The nanobody covered a patch of loops, flanked by strands and helices, on a DUF3347 domain-containing protein from an unclassified Bacteriovorax. All structures, and all verdicts on whether a mutation helped, hurt or left binding unchanged, came from computation rather than measurement.

Target: MKKILVLIILGFSIFAKEAVDPKTKKLLIKSLETNEKLHESYFSYDVKKVVDVKKDLVKSLTKVEHKKIKPIIKNAIKYLKKIANSNSRDDNNKYYHFANVYLIRVINKFDLGEKYQAYYCPMVRKKWIQDISKKEKVHNPYDPTMPHCGGRL

Starting nanobody: QVQLVESGGGLVQAGDSLRLSCAASGRTVSSYNVAWFRQAPGKEREFVAAISSIFGFTYYADSVRGRFTISKDNAKNTVNLRMNSLKSEDTAIYYCAAVDSKPDSGLPMAEKDYYWGQGTQVTVSS

Computed backbone of the complex, before any changes:
Amino acid sequence: MKKILVLIILGFSIFAKEAVDPKTKKLLIKSLETNEKLHESYFSYDVKKVVDVKKDLVKSLTKVEHKKIKPIIKNAIKYLKKIANSNSRDDNNKYYHFANVYLIRVINKFDLGEKYQAYYCPMVRKKWIQDISKKEKVHNPYDPTMPHCGGRL
Amino acid sequence: QVQLVESGGGLVQAGDSLRLSCAASGRTVSSYNVAWFRQAPGKEREFVAAISSIFGFTYYADSVRGRFTISKDNAKNTVNLRMNSLKSEDTAIYYCAAVDSKPDSGLPMAEKDYYWGQGTQVTVSS
């Protein structure tokens, strides 16, 4: 039990993340930057912009070829592709949520730095990722009536 | 259907503490994620705090973190908000709200089912 505290001194978390080669890490960070733009597109919710930015994110994620990460990313892409201009916001919210569930698995298992973190609001029952380095408060992309509902997972 | 009734509001001075209670009836509070919201006159309703049903994880708006504590009491079927170090900015009508804690299934759903209380007034004088 107390032996776990010794490992913290080495900079590892209790649940150490797997290292990723520099090329894959750079591609994933670029994808997370694009996902930050997608997250922001929900604030005023222009569905045409949501769909355009989602296409950019899919294109970026498709470049990832890492053996362990690509199967996870394929599931995120599957749900991102369901986001469409003809959908209700509730449907697009659900698809974005499931895409984030898979992207969160990637950021939880692999060392991508600390900039992008998983968030959850129990009132919308949905997860997202946002950039914590901006010093911005929690911004729930799913429900504009409670933009600050949420916390780090 | 769950029904929610808030209580414990009142007039207090800055620096005081106050405890709000959200009593659930019709269903047990254990089936719901519960949150407190507040609305000051002329302002939009804002999130204050939430507690998840199964694991009891708590979430706070930055403006109240460290001063407010949300908790649940399964025996009394209530969700409580302890408010310490109250400020005039905390003056508002406080509402509790509940949503079914079941995970989003991935199927398209028309709307969220939120259950709201009627609210309790908190007034903090300087």
């Amino acid at each position: 039990m107390k032996k776990i505290l010794v490992l913290i001194i080495l900079g590892f978390s209790i649940f150490a993340k797997e290292a990723v080669d520099p090329k894959t890490k750079k591609l994933l960070i670029k994808s997370l930057e694009t996902n930050e733009k997608l997250h922001e597109s929900y604030f005023s919710y222009d569905v045409k912009k949501v769909v355009d930015v989602k296409k950019d994110l899919v294109k970026s994620l498709t470049k990832v070829e890492h053996k362990k990460i690509k199967p996870i990313i394929k599931n995120a892409i599957k749900y991102l592709k369901k986001i469409a201009n003809s959908n209700s916001r509730d449907d697009n919210n659900k698809y974005y949520h499931f895409a984030n569930v898979y992207l969160i698995r990637v950021i939880n298992k692999f060392d991508l730095g600390e900039k992008y973190q998983a968030y959850y609001c129990p009132m919308v029952r949905k997860k997202w990722i946002q950039d914590i380095s901006k010093k911005e408060k929690v911004h729930n992309p799913y429900d504009p009536t409670m933009p600050h509902c949420g916390g780090r997972l | 259907q769950v029904q929610l009734v808030e209580s414990g509001g009142g007039l207090v001075q800055a620096g005081d503490s106050l405890r709000l209670s959200c009593a659930a009836s019709g269903r047990t509070v254990s089936s719901y994620n519960v949150a407190w919201f507040r609305q000051a006159p002329g302002k939009e309703r804002e999130f204050v705090a939430a507690i998840s049903s199964i694991f009891g994880f708590t979430y706070y708006a930055d403006s109240v973190r460290g001063r407010f504590t949300i908790s649940k009491d399964n025996a009394k079927n209530t969700v409580n908000l302890r408010m310490n170090s109250l400020k005039s900015e905390d003056t508002a009508i406080y509402y509790c709200a509940a949503v079914d804690s079941k995970p989003d299934s991935g199927l398209p759903m028309a709307e969220k089912d939120y259950y709201w209380g009627q609210g309790t007034q908190v007034t903090v004088s300087s």

Numbering is sequential along each chain, with no antibody scheme applied. Each variant was made from, and compared with, the best design so far, called the template.

## Variant 1: K102E+Y114F

The predicted effect of K102E+Y114F, both in CDR3, was negative. The backbone hydrogen bond from binder residue 102 to target Arg125 disappeared, as did the salt bridge between binder Asp104 and target Lys126. Phe114 still packed against target Met123 and Met146 but lacked the tyrosine's hydrogen bond to the Met123 backbone. Neither mutation could be blamed individually, and the starting design remained the template.

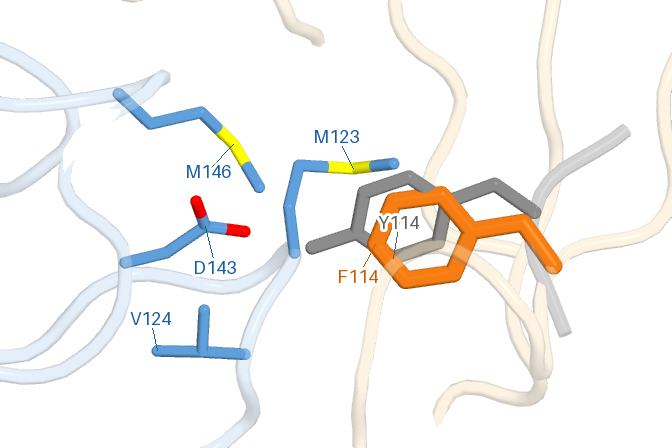
Y114F near target Met123 and Met146, with the old side chain in gray, the new one in orange and target residues in blue. Each close-up shows one of several predicted models, with close polar atoms joined by dashes; the text counts only contacts that most of the models share.

## Variant 2: E111R

E111R, in CDR3, was expected to enhance affinity. The glutamate had made no lasting contact, whereas arginine lay against target Asp143 and Thr145 and hydrogen-bonded to the latter. A positive charge probably suited the neighborhood of the acidic Asp143 better. This variant became the template.

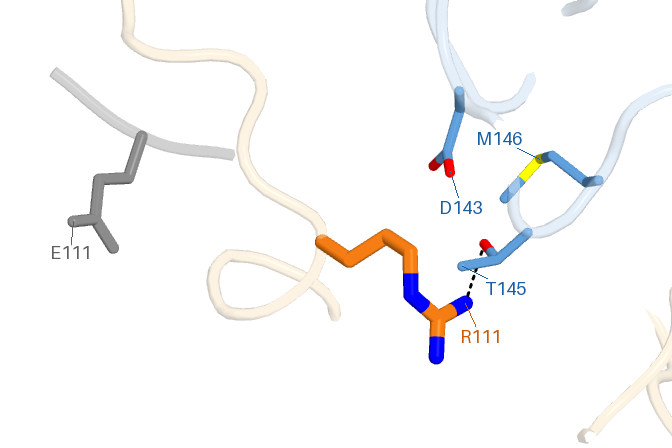
E111R near target Asp143, Thr145 and Met146, with the old binder laid onto the new pose.

## Variant 3: M109V+A110N

Predicted binding was stronger with M109V+A110N in CDR3. Like the methionine, Val109 contacted target Val124, but it also reached Arg125 and formed main-chain hydrogen bonds with Val124 and Lys126. Ala110 had only grazed target Asp90, while Asn110 rested against it and hydrogen-bonded to Lys126. The credit could not be divided here, and both mutations were carried forward.

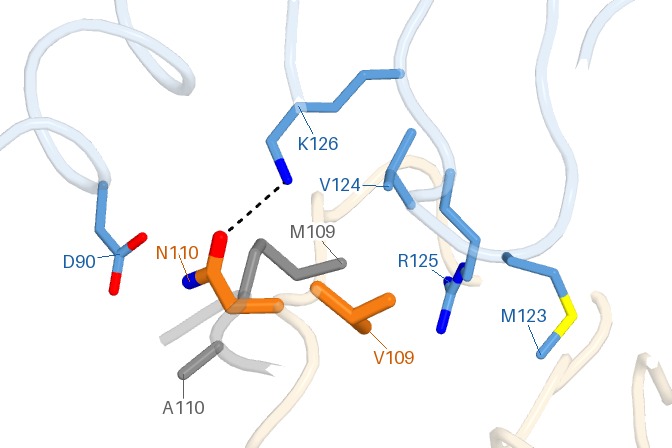
M109V+A110N beside target Asp90, Val124, Arg125 and Lys126.

## Variant 4: S52R

S52R, in CDR2, was predicted to diminish binding. Serine had sat at the edge of target Pro122, and arginine extended to Tyr120. Meanwhile, backbone hydrogen bonds from framework residues Phe47 and Asp62 to target Thr145 and His148 were lost, suggesting that the long side chain disturbed the fit. The template was retained.

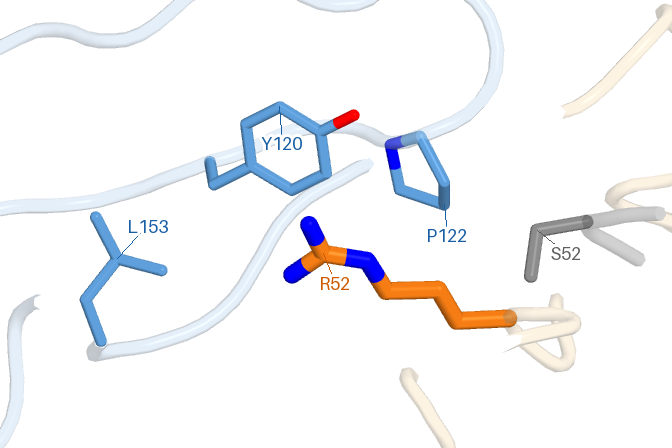
S52R near target Tyr120 and Pro122.

## Variant 5: Y114N

Y114N, in CDR3, was expected to reduce affinity sharply and was discarded. Tyrosine had covered target Met123 and Met146, but with asparagine the complex could not be modelled reliably. A small polar amide was presumably a poor partner for these hydrophobic side chains.

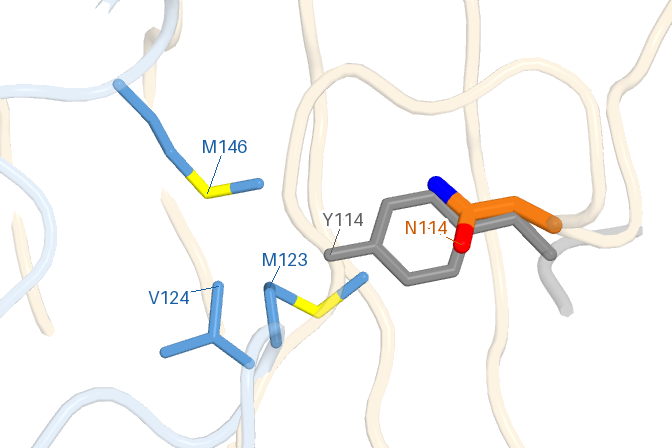
Y114N near target Met123 and Met146, with the variant laid onto the earlier design's pose.

## Variant 6: S52M

With S52M in CDR2, predicted binding was weaker, so the template stood. Methionine reached target Tyr120, as arginine had, and the hydrogen bond from binder Asp62 to target His148 again vanished. Since a charged and a neutral replacement both fared worse than serine, size was the likelier problem.

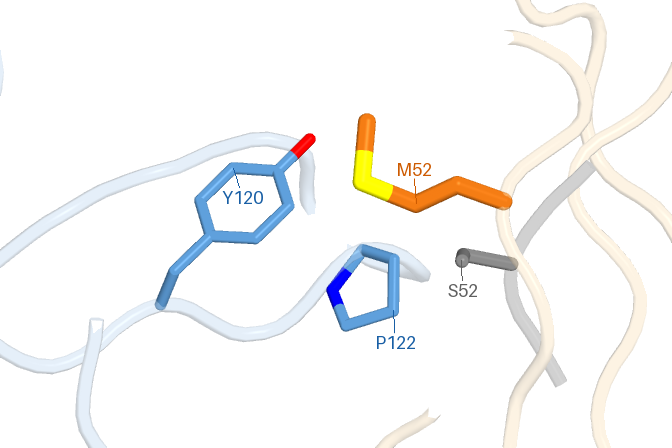
S52M near target Tyr120 and Pro122.

## Variant 7: Y114F

On its own, Y114F in CDR3 was predicted to boost binding, and it entered the template. The ring stayed against target Met123 and Met146 without the hydroxyl's hydrogen bond, and binder Lys112 gained a salt bridge to target Asp90. Hydrophobic contact apparently mattered more than that hydrogen bond. This cast suspicion on K102E in variant 1, although the template had since changed.

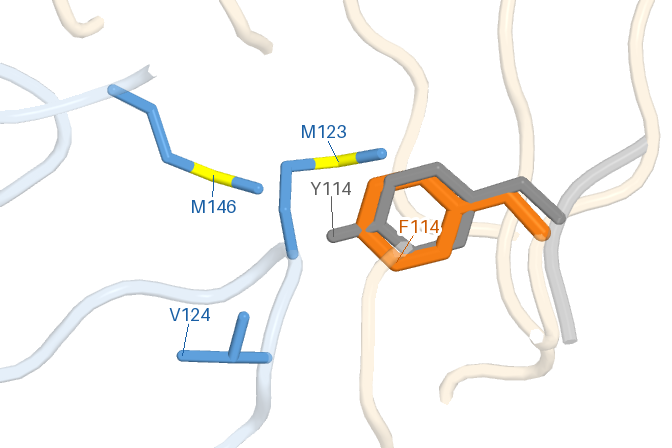
Y114F beside target Met123, Val124 and Met146.

## Variant 8: R111Y

R111Y, in CDR3, had a strongly negative predicted effect and was dropped. Arginine in the template formed a salt bridge with target Asp143, hydrogen-bonded to Thr145 and contacted Met146. Tyrosine managed only a backbone hydrogen bond to Asp143 and packing against Thr145. Binder Pro108 also lost contact with target His97 and Phe98, so the charged side chain may have helped anchor the whole loop.

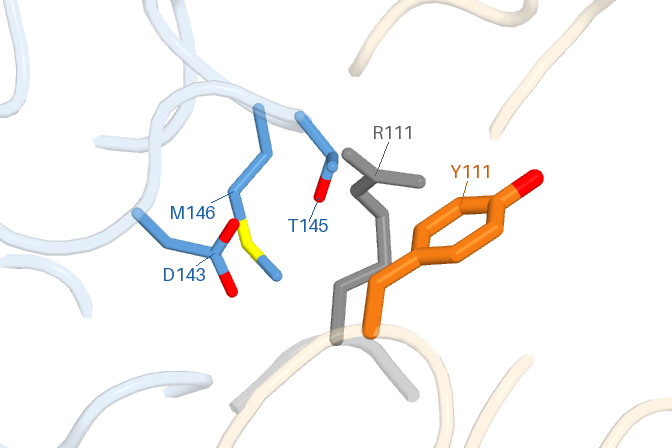
R111Y near target Asp143, Thr145 and Met146, with the old binder laid onto the new pose.

## Variant 9: Y59R

Predicted binding was much weaker with Y59R in CDR2, leaving the template unchanged. Tyrosine had spanned target Pro122, Gly150 and Gly151, whereas arginine kept only the glycines. The framework hydrogen bonds to target Thr145 and His148 also disappeared. A flat ring probably fitted the proline and exposed glycine backbone better than a flexible, charged chain.

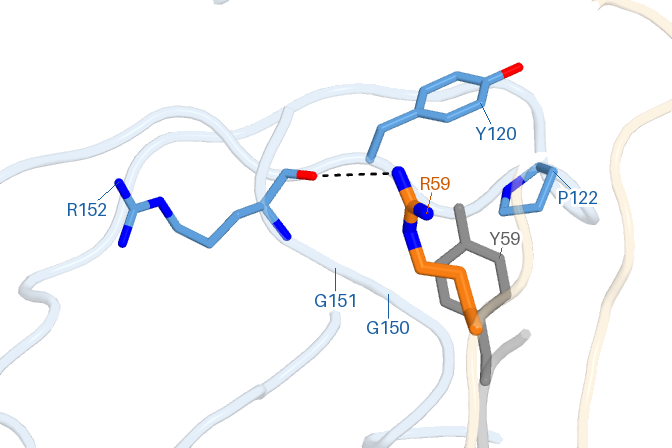
Y59R near target Pro122, Gly150 and Gly151.

## Variant 10: F114L

F114L, in CDR3, was expected to reduce affinity and was not kept. Leucine hardly reached target Met123 and Met146, against which phenylalanine had packed, and binder Ala50 lost its contact with Met123. Hydrophobicity alone seemed insufficient without the ring's reach and broad face.

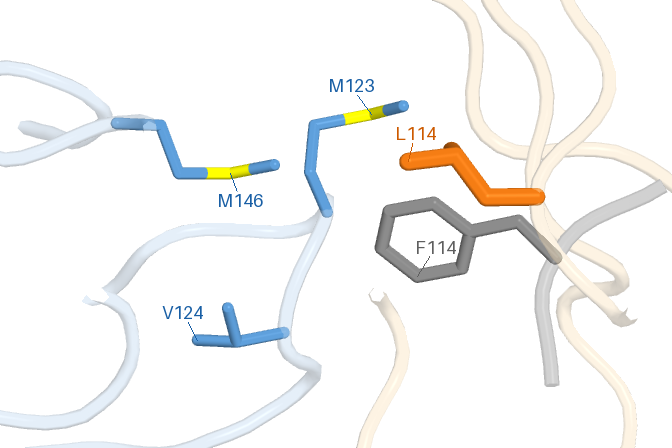
F114L beside target Met123 and Met146.

## Variant 11: F114Q

F114Q, at the same CDR3 position, was predicted to diminish binding greatly and was set aside. Glutamine only brushed target Met123, Asp143 and Met146. The nanobody shifted, and its Phe47 and Ala50 came away from Met146 and Met123, respectively. As with asparagine, a polar amide appeared unable to replace the ring.

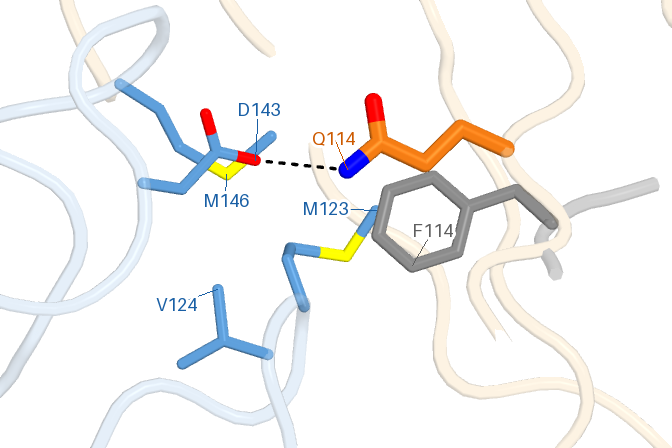
F114Q near target Met123, Asp143 and Met146.

## Variant 12: G106R

The predicted effect of G106R in CDR3 was negative, and glycine was retained. Both residues made only marginal contact with target Arg125, and the small changes elsewhere did not clearly explain the result. Charge repulsion or the loss of glycine's backbone freedom may have contributed.

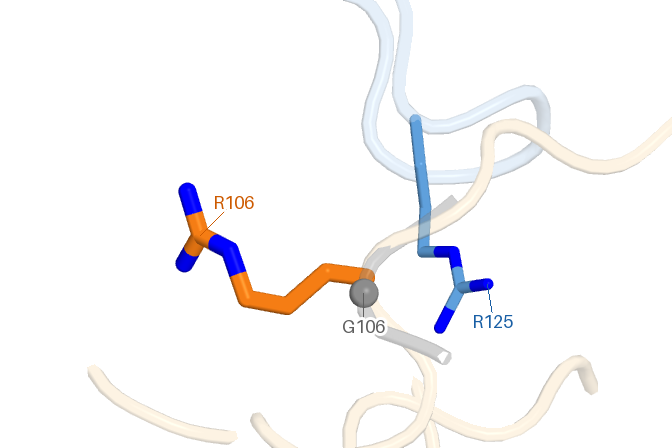
G106R near target Arg125.

## Variant 13: N110A

Reverting this CDR3 position with N110A made predicted binding weaker, so asparagine stayed. Alanine could not reproduce the amide's hydrogen bonds to target Asp90 and Lys126, and the salt bridge from binder Lys112 to Asp90 was also lost. This showed that Asn110 contributed in the current template, but left the role of Val109 unresolved.

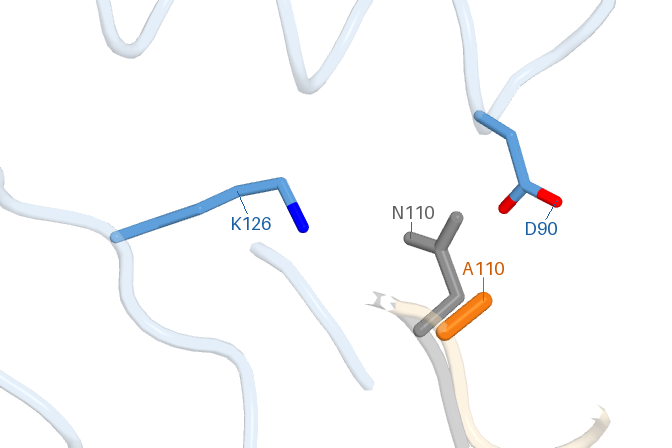
N110A near target Asp90 and Lys126.

## Variant 14: N110P

N110P, also in CDR3, was expected to reduce affinity substantially and was not adopted. Proline likewise gave up the hydrogen bonds to target Asp90 and Lys126. New contacts formed earlier in CDR3, while framework hydrogen bonds to target Thr145 and His148 were lost. Proline's constrained backbone may have rearranged the loop, which would account for a larger penalty than alanine's.

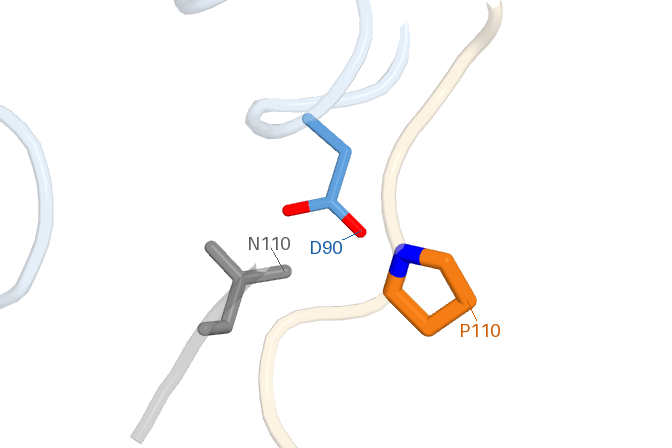
N110P near target Asp90, with the old binder laid onto the new pose.

## Variant 15: Y59N

Y59N, in CDR2, was predicted to diminish binding, and tyrosine remained. Asparagine contacted target Cys149 and Gly150 and hydrogen-bonded to the Gly150 backbone, but no longer touched Pro122 or Gly151. The new bond may have softened the loss relative to arginine, yet neither replacement covered the proline.

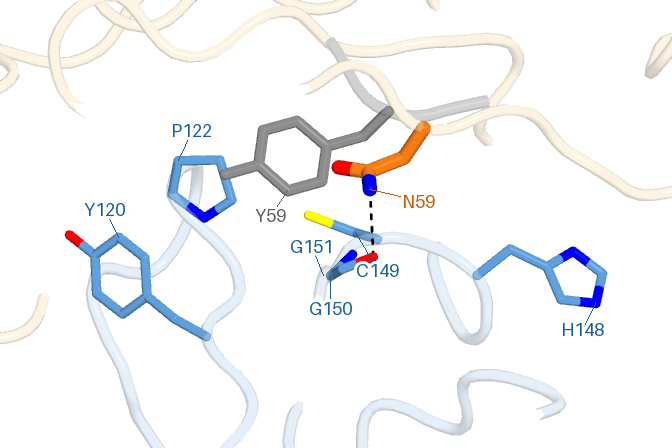
Y59N near target Pro122, Cys149, Gly150 and Gly151.

## The resulting design

The best design overall was variant 7, carrying M109V+A110N+E111R+Y114F. Its interface was modelled with confidence, and its predicted binding was much stronger than that of the starting nanobody.

Final sequence: QVQLVESGGGLVQAGDSLRLSCAASGRTVSSYNVAWFRQAPGKEREFVAAISSIFGFTYYADSVRGRFTISKDNAKNTVNLRMNSLKSEDTAIYYCAAVDSKPDSGLPVNRKDFYWGQGTQVTVSS

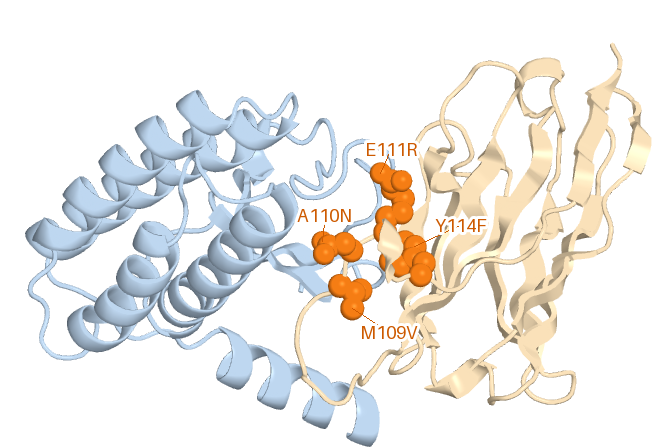
The final complex, with the target in pale blue, the binder in pale orange and side chains that differ from the start as orange spheres.

The predictions favored a hydrophobic center ringed by polar contacts. Target Met123 and Met146 were best covered by an aromatic ring at binder position 114, preferably phenylalanine, with support from binder Ala35, Phe37, Phe47, Ala50 and Val99. Target Pro122, Gly150 and Gly151 suited tyrosine at position 59, with a small residue at 52. Around this center, the models favored arginine at 111 for target Asp143 and Thr145, and asparagine at 110 for target Asp90 and Lys126, next to Val109 and its backbone pairing with target Val124.

The predictions argued against smaller or polar replacements for the ring at 114, loss of the ring at 59, long side chains at 52, glutamate or tyrosine at 111, alanine or proline at 110, and arginine at 106. They also cautioned against gaining a local contact at the expense of the framework's hydrogen bonds to target Thr145 and His148.